Editing an antibody Fv against a Sphingomonas nucleoside diphosphate kinase regulator

The target was the nucleoside diphosphate kinase regulator from Sphingomonas: MYEVLTGGGERPPLHLGERESDLVSNLAVRAEHRQPLVAAMLLAEIDRAEIHDDANLPGDVVTLGATVKFVDERTARLRTVTLVLPGDANISLGRISILTPIGAALYGLSAGQTIDWPDRTGEQRRIRILAVEQPVRT

The starting Fv, with heavy (HC) and light (LC) chains each numbered sequentially: VH: QVQLQQWGAGLLKPSETLSLTCAVYGGSIRTGVWSWIRQPPGKGLEWIGEIYADGSANYNPSLKSRVTMSVDTSKNQFSLKVSSVTAADTAVYFCARKSLTIDAIDVWGKGTTVTVSS VL: QSVLTQPPSASGTPGQRVSISCSGSSSNIGSNNVWWYQQLPGTAPKLLIFKNNERPSGVPDRFSGSKSGTSASLAISGLRSEDEADYYCAAGDDSSTMVVFGTGTKVTVL

Predicted complex (target, then binder):
Amino acid sequence: MYEVLTGGGERPPLHLGERESDLVSNLAVRAEHRQPLVAAMLLAEIDRAEIHDDANLPGDVVTLGATVKFVDERTARLRTVTLVLPGDANISLGRISILTPIGAALYGLSAGQTIDWPDRTGEQRRIRILAVEQPVRT
Amino acid sequence: QVQLQQWGAGLLKPSETLSLTCAVYGGSIRTGVWSWIRQPPGKGLEWIGEIYADGSANYNPSLKSRVTMSVDTSKNQFSLKVSSVTAADTAVYFCARKSLTIDAIDVWGKGTTVTVSS
Amino acid sequence: QSVLTQPPSASGTPGQRVSISCSGSSSNIGSNNVWWYQQLPGTAPKLLIFKNNERPSGVPDRFSGSKSGTSASLAISGLRSEDEADYYCAAGDDSSTMVVFGTGTKVTVL
Repeated sequence: MYEVLTGGGERPPLHLGERESDLVSNLAVRAEHRQPLVAAMLLAEIDRAEIHDDANLPGDVVTLGATVKFVDERTARLRTVTLVLPGDANISLGRISILTPIGAALYGLSAGQTIDWPDRTGEQRRIRILAVEQPVRT
Repeated sequence: QVQLQQWGAGLLKPSETLSLTCAVYGGSIRTGVWSWIRQPPGKGLEWIGEIYADGSANYNPSLKSRVTMSVDTSKNQFSLKVSSVTAADTAVYFCARKSLTIDAIDVWGKGTTVTVSS
Repeated sequence: QSVLTQPPSASGTPGQRVSISCSGSSSNIGSNNVWWYQQLPGTAPKLLIFKNNERPSGVPDRFSGSKSGTSASLAISGLRSEDEADYYCAAGDDSSTMVVFGTGTKVTVL
């Protein structure tokens, strides 16, 4: 199912933090009934990822809380979003849930990478990551 | 903290190409949006463009035909070229970083004065 | 014409409040956050306000920002001689995919 939805092409390498990806995997499992496609996508991407200790993850990897600028290469439309947990989602503030198709697609990518993604009509879309910024810490 | 150091030739003749480089310290060029801004003597700020780590860029439409930006991720640097300069291109040129989380240009280089003589 | 409009100058005496307007359009200020710069003579601009009304660490709370519709305002309360500088607003512009700056306001402390 997931392979058909992604078009079965080459998928970019992913890098994930161990503790965070365990949390995200648990969220995906719990969401399986309500969002079976998004959950399947997210679990498959986590399963294939290279896992690092969270402190060793490169700063340009899309993690929870990261702000990401990306382009839809077909339309040339630029978007900036912050990837968050479902309970923190707020479209008017640019906060998108990791349990959405675009949130799942962005997770674990790095600046300069692309991923192919079918839209709601099944047309392939290519999304390219332009910049990733981690949240500011005190 | 991110710091920027910029350099390039400051005196040009008309029709020459302006070339400036900016080095990024205290952070990775892959984690920001990198800009050039200029300020003619006694005048305001003019945004020239921005570039991302993958080399794609957005340019001020009024300058786009003459401007090229580039990035060298291995050196953690980005650069500006402005072709066919005239006296109107005389300005202080700043490199800068735009932060996605602040949603503003928040780090500036010290500026490079470029004078186009006759 | 990708600029935001500011008054060319403003002045006040020490202790007074000075306000600087910044007028734009629906494609810039109307749709995007506004930020402000202070530029002392011979120096690079310094970020003073971001996200319409937030201050970076180290900027005194006598600087405040606001936004309404397609316009924004910077206020300096308790004016001091060191506030004599040029001030610029800025915002992204969705229609041209660029950053636009204000025309600049020179603040003079009398």

All structures and binding effects described here came from computation, with nothing measured at the bench.

Round 1. HC E50D left predicted affinity about the same, so the starting design remained the current lead. The glutamate in CDR-H2 had formed a salt bridge with target K69, whereas the shorter aspartate made no lasting contact. LC T97 meanwhile settled against target L78, which may have offset the loss.

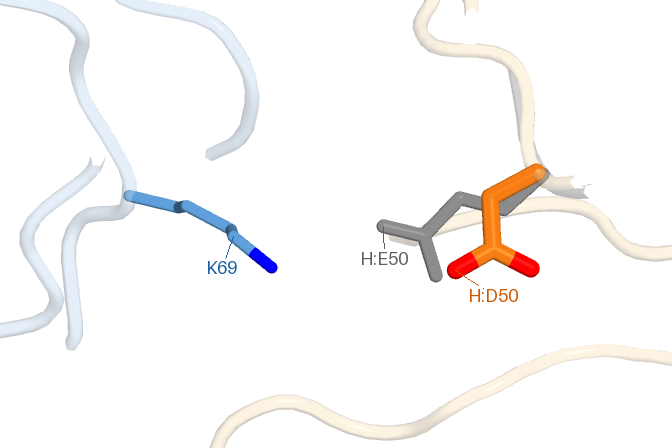
HC E50D beside target K69, with the old side chain in gray, the new one in orange and the target in blue. These views use one predicted model apiece and draw its polar contacts as dashes; some don't hold up in repeat predictions, and the text doesn't count them.

Round 2. With HC R30Y, the modelled interface deteriorated, and the edit was dropped. The CDR-H1 tyrosine still lay against target D60, and added contact with target A111 and a backbone hydrogen bond to target V132, while HC E50 lost its salt bridge. Arginine's positive charge may simply have suited the acidic D60 better.

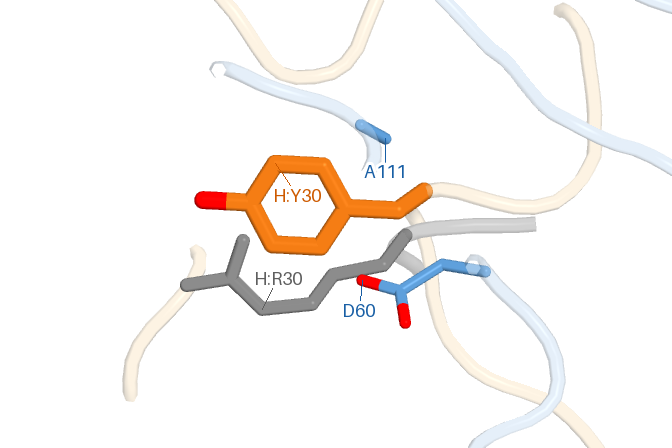
HC R30Y with target D60 and A111.

Round 3. With HC G32Y, predicted affinity rose, and this variant became the current lead. Glycine in CDR-H1 had only grazed target A131, but the tyrosine rested against target E133. The ring probably covered surface that a residue without a side chain had left open.

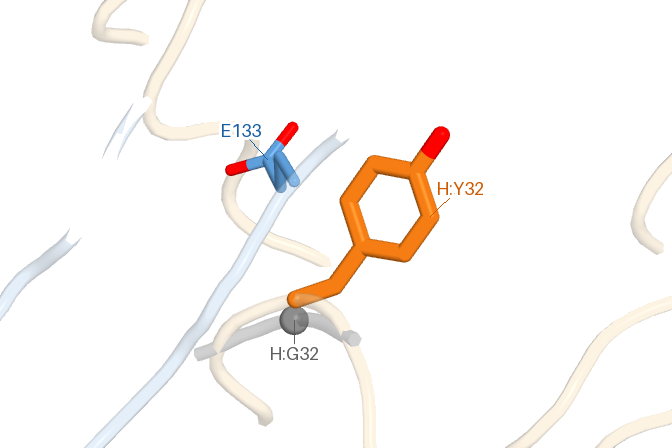
HC G32Y with target E133.

Round 4. HC A53V was expected to enhance affinity and was carried forward. Alanine in CDR-H2 had hardly reached target A111 and L130, while valine made proper contact with A111. A slightly larger nonpolar side chain apparently closed a small gap.

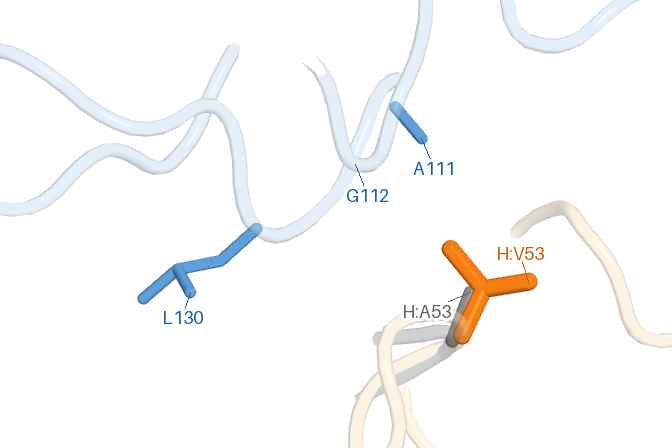
HC A53V with target A111, G112 and L130.

Round 5. HC T101I improved the modelled interface and joined the current lead. Both residues at this CDR-H3 position leaned on target E133, though isoleucine gave up the backbone hydrogen bond that threonine had made to it. Its larger hydrocarbon surface may have more than repaid that loss.

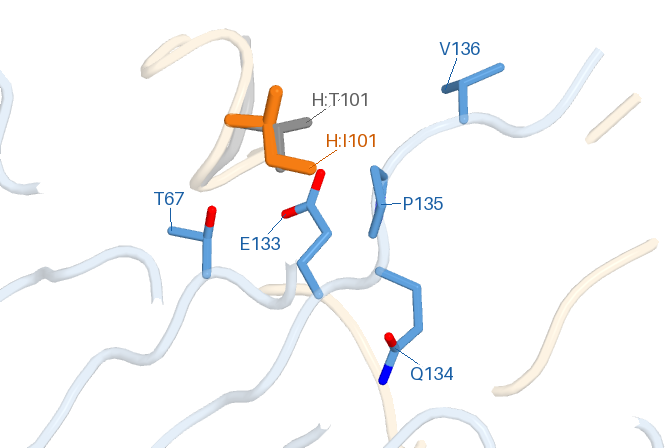
HC T101I with target T67, E133, Q134 and P135.

Round 6. After HC Y52W, predicted affinity fell sharply, so tyrosine stayed. In CDR-H2 it had lain against target K69 and L130 and hydrogen-bonded to K69. Tryptophan kept that packing and reached target A131, but the hydrogen bond disappeared, along with the HC E50 salt bridge and the contact between HC L100 and target E133. The bulkier ring, lacking a hydroxyl, seemed to unsettle its neighbours too.

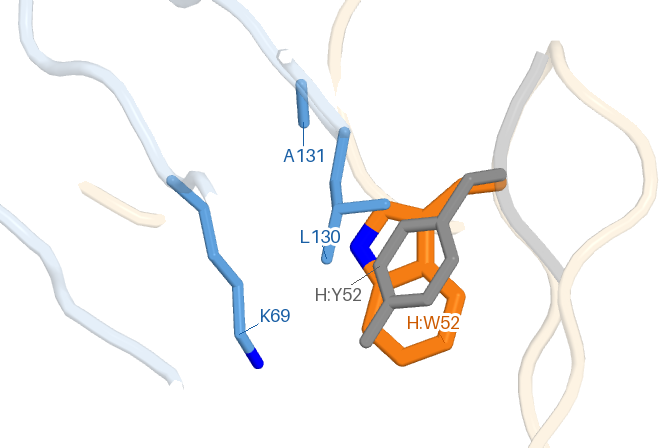
HC Y52W with target K69, L130 and A131.

Round 7. HC Y52G/V53W was expected to reduce affinity greatly and was discarded. The Fv could no longer be placed reliably on the target, so there were no new contacts to interpret. Removing the ring from target K69 and L130, crowding target A111 with tryptophan, or both could have been responsible.

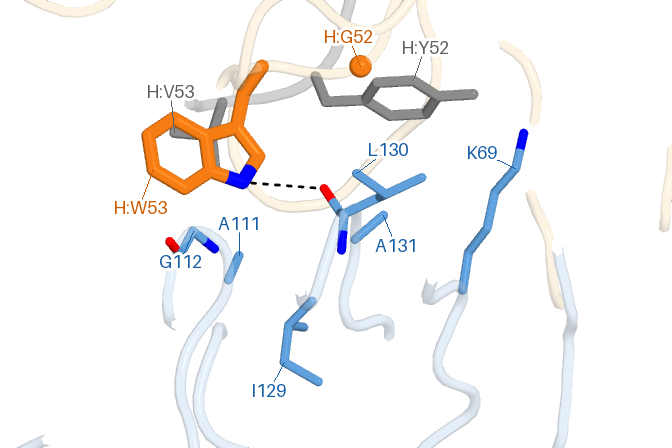
HC Y52G/V53W with target K69, A111, L130 and nearby residues.

Round 8. HC R30S/I101T made the modelled interface deteriorate, and neither edit was kept. In the current lead, HC R30 formed a salt bridge with target D60, which serine only brushed. At HC 101, threonine traded packing against target E133 for a hydrogen bond. That reversal of round 5 probably contributed, although the cost of the serine was not isolated.

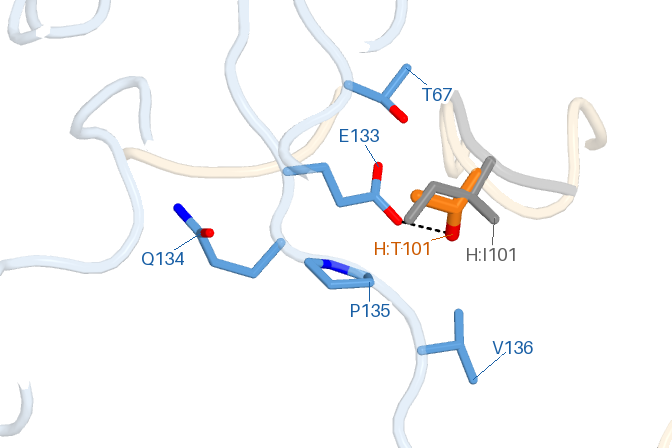
HC I101T with target T67, E133, Q134 and P135.

Round 9. LC E54Q made no real difference to predicted affinity and was not retained. Neither glutamate nor glutamine at this CDR-L2 position held a steady contact with the target, so the charge presumably mattered little.

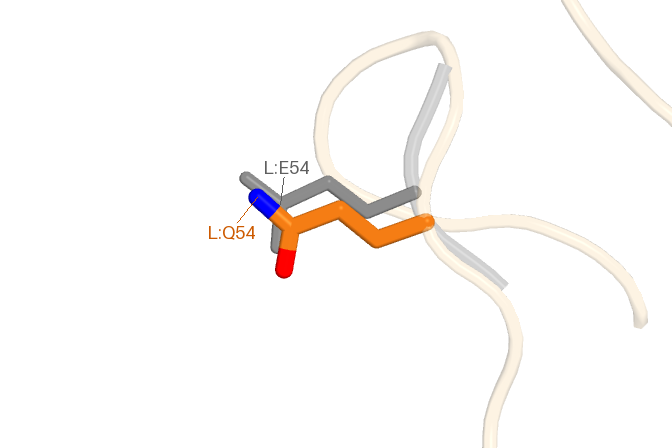
LC E54Q, with no target residue near enough to be drawn.

Round 10. Under HC E50W, predicted affinity held roughly level, and the current lead stood. Tryptophan merely skimmed target K69, losing the salt bridge. However, HC K98 no longer sat near that like-charged lysine, the LC S96 backbone hydrogen-bonded to it, and HC R30 bonded to the target A111 backbone. As in round 1, the bridge appeared replaceable.

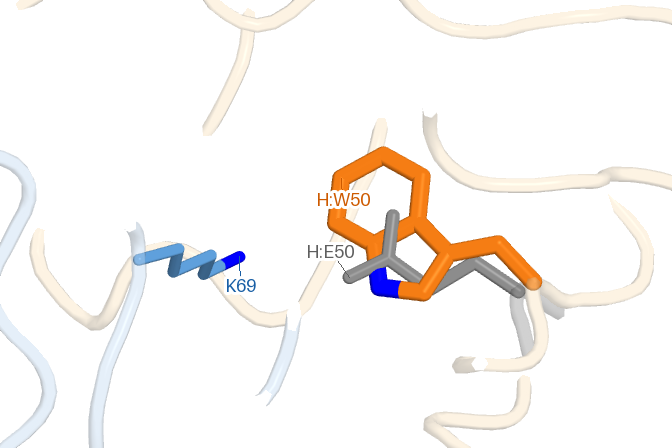
HC E50W with target K69.

Round 11. HC S56T was expected to leave affinity much as it was, so serine stayed. It had sat at the fringe of target R128 and L130, whereas threonine at this CDR-H2 position hydrogen-bonded to the first and pressed against the second. Further contacts formed elsewhere, but the HC E50 salt bridge was lost, and the changes brought no net benefit.

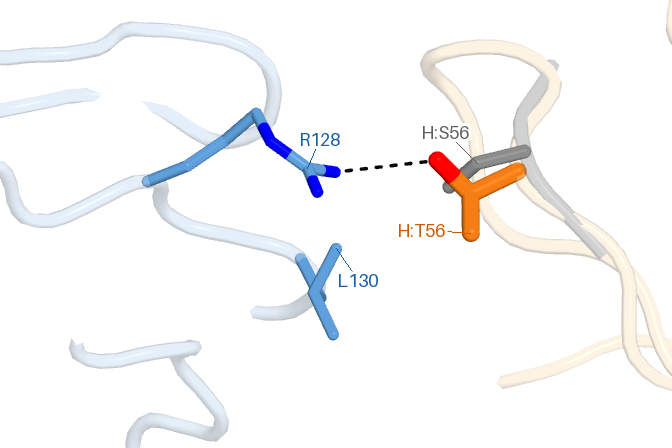
HC S56T with target R128 and L130.

Round 12. With HC L100H/I101Y, the modelled interface deteriorated severely, and the pair was set aside. The CDR-H3 leucine had nestled among target T67, K69, A131 and E133, with the isoleucine also against E133. The variant had no trustworthy binding pose. More polar aromatic rings may have fitted these strands poorly, but the blame could not be divided between the edits.

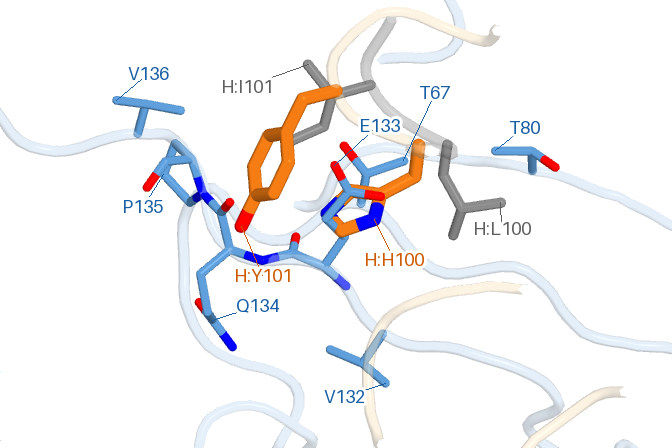
HC L100H/I101Y laid onto the earlier design's pose, with target T67, T80, E133 and nearby residues.

Round 13. HC V53N left predicted affinity essentially unchanged, and valine was kept. In place of the contact with target A111, asparagine lay against target A131 and hydrogen-bonded to the target backbone at L130 and V132. Its neighbours gained bonds to that same strand, but HC R30 and T31 lost their packing with target D60, and HC Y52 lost its bond to target K69. This looked like an alternative arrangement of similar worth.

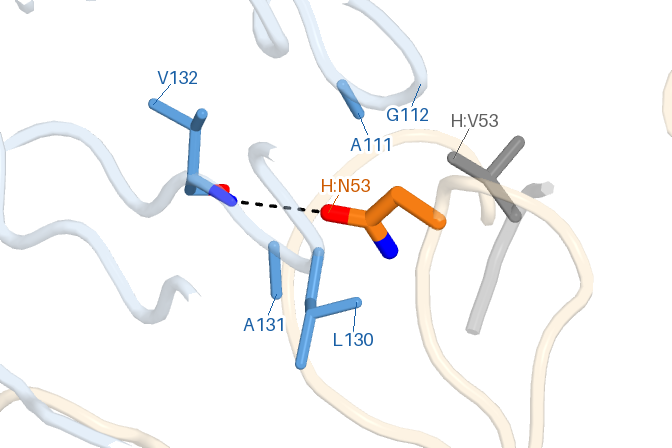
HC V53N with target A111, L130, A131 and V132.

Round 14. HC I101F was expected to reduce affinity and went no further. Phenylalanine still lay against target E133 and even regained the backbone hydrogen bond to it, so the contacts did not explain the result. A flat ring may have fitted less well than a branched aliphatic chain.

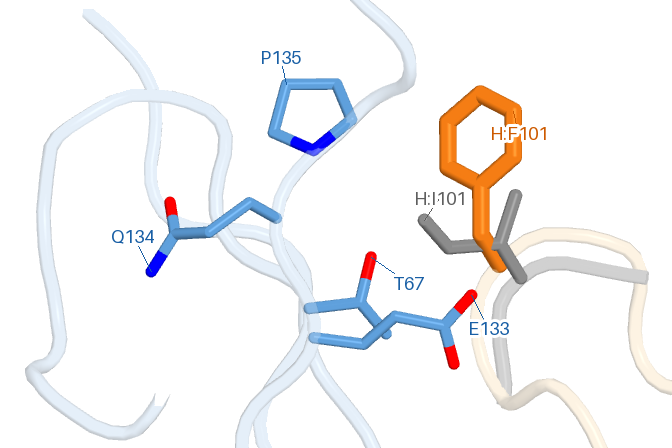
HC I101F with target T67, E133, Q134 and P135.

Round 15. Following HC L100F, predicted affinity fell steeply, so leucine remained. Phenylalanine kept most of the old contacts and added target V132, but no longer touched target K69. That lysine also lost its salt bridge with HC E50 and its hydrogen bond with HC Y52. The ring probably disrupted the whole cluster around K69, outweighing new contacts elsewhere and relief from the nearby charge of HC K98.

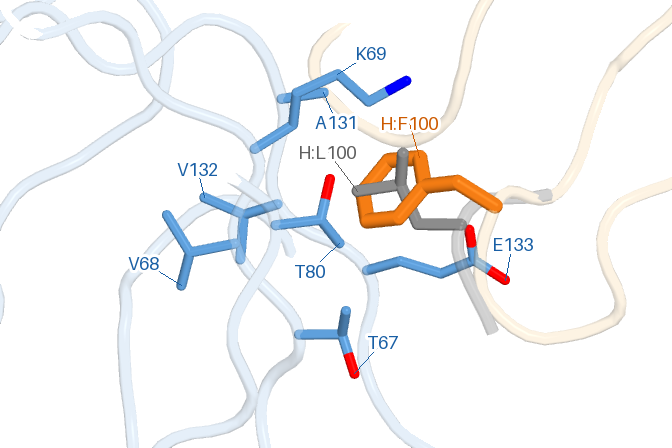
HC L100F with target T67, K69, A131, V132 and E133.

Round 16. With HC N58I/K98F, the modelled interface improved, and both edits entered the current lead. In CDR-H2, isoleucine lightly touched target L78, where asparagine had made no steady contact. In CDR-H3, phenylalanine only grazed target E133, but it removed a positive charge close to target K69. Reduced repulsion was a plausible explanation, though neither edit was tested alone.

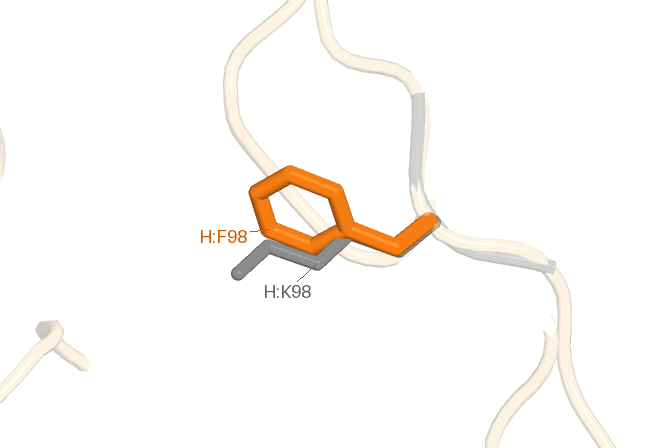
HC K98F, with no target residue near enough to be drawn.

Round 17. HC S56R kept predicted affinity about level and was not adopted. Serine by now hydrogen-bonded to target R128. Arginine instead formed a salt bridge with target E73 while bringing its own positive charge near R128, and these effects may have cancelled.

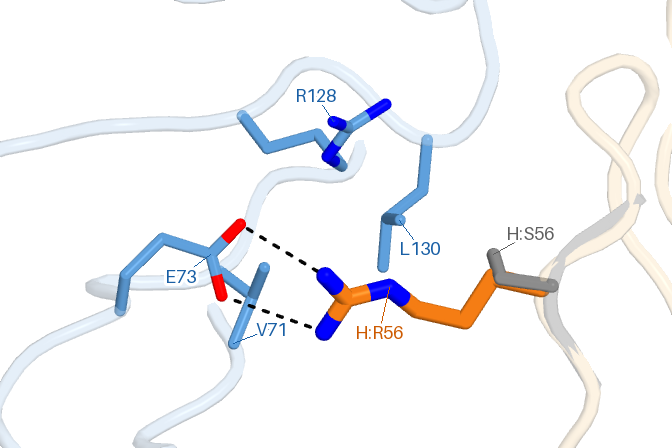
HC S56R with target V71, E73, R128 and L130.

The best design overall came from round 16 and carried HC G32Y/A53V/N58I/K98F/T101I. Its interface was confidently modelled, and its predicted affinity was far above that of the starting Fv.

Its sequence was: VH: QVQLQQWGAGLLKPSETLSLTCAVYGGSIRTYVWSWIRQPPGKGLEWIGEIYVDGSAIYNPSLKSRVTMSVDTSKNQFSLKVSSVTAADTAVYFCARFSLIIDAIDVWGKGTTVTVSS VL: QSVLTQPPSASGTPGQRVSISCSGSSSNIGSNNVWWYQQLPGTAPKLLIFKNNERPSGVPDRFSGSKSGTSASLAISGLRSEDEADYYCAAGDDSSTMVVFGTGTKVTVL

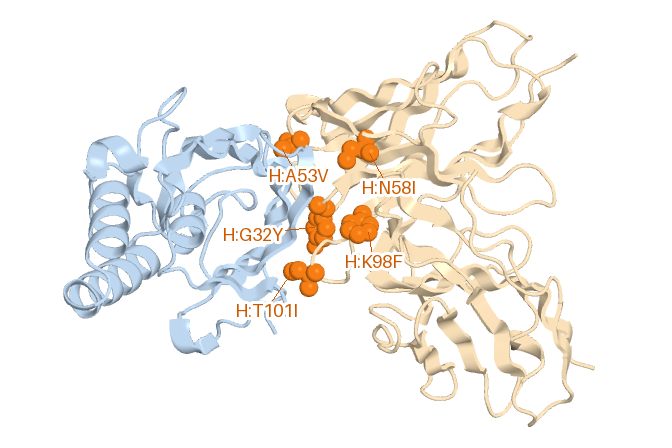
The whole final complex, with the target in pale blue, the binder in pale orange and side chains that differ from the start as orange spheres.

For this target, the predictions favored a heavy-chain interface centred on the strands bearing target K69 and E133. They preferred leucine at HC 100, packed between those residues, and tyrosine at HC 52, with its hydrogen bond to K69. Around E133, which HC S99 hydrogen-bonded, they favored added packing from tyrosine at HC 32 and isoleucine at HC 101. HC 53 did about equally well with valine or asparagine. At the edges, the best model paired HC R30 with target D60, and HC D54 and S56 with target R128. Nonpolar residues at HC 58 and 98 were favored as a pair, possibly because this took a like charge away from target K69.

The predictions argued against a larger ring at HC 52, aromatic residues at HC 100 or 101, and the replacements tried for HC R30. HC 50 and 56 were more tolerant. Extra hydrogen bonds or salt bridges did not reliably raise predicted affinity, so each edit was best judged by what it displaced as well as by what it added.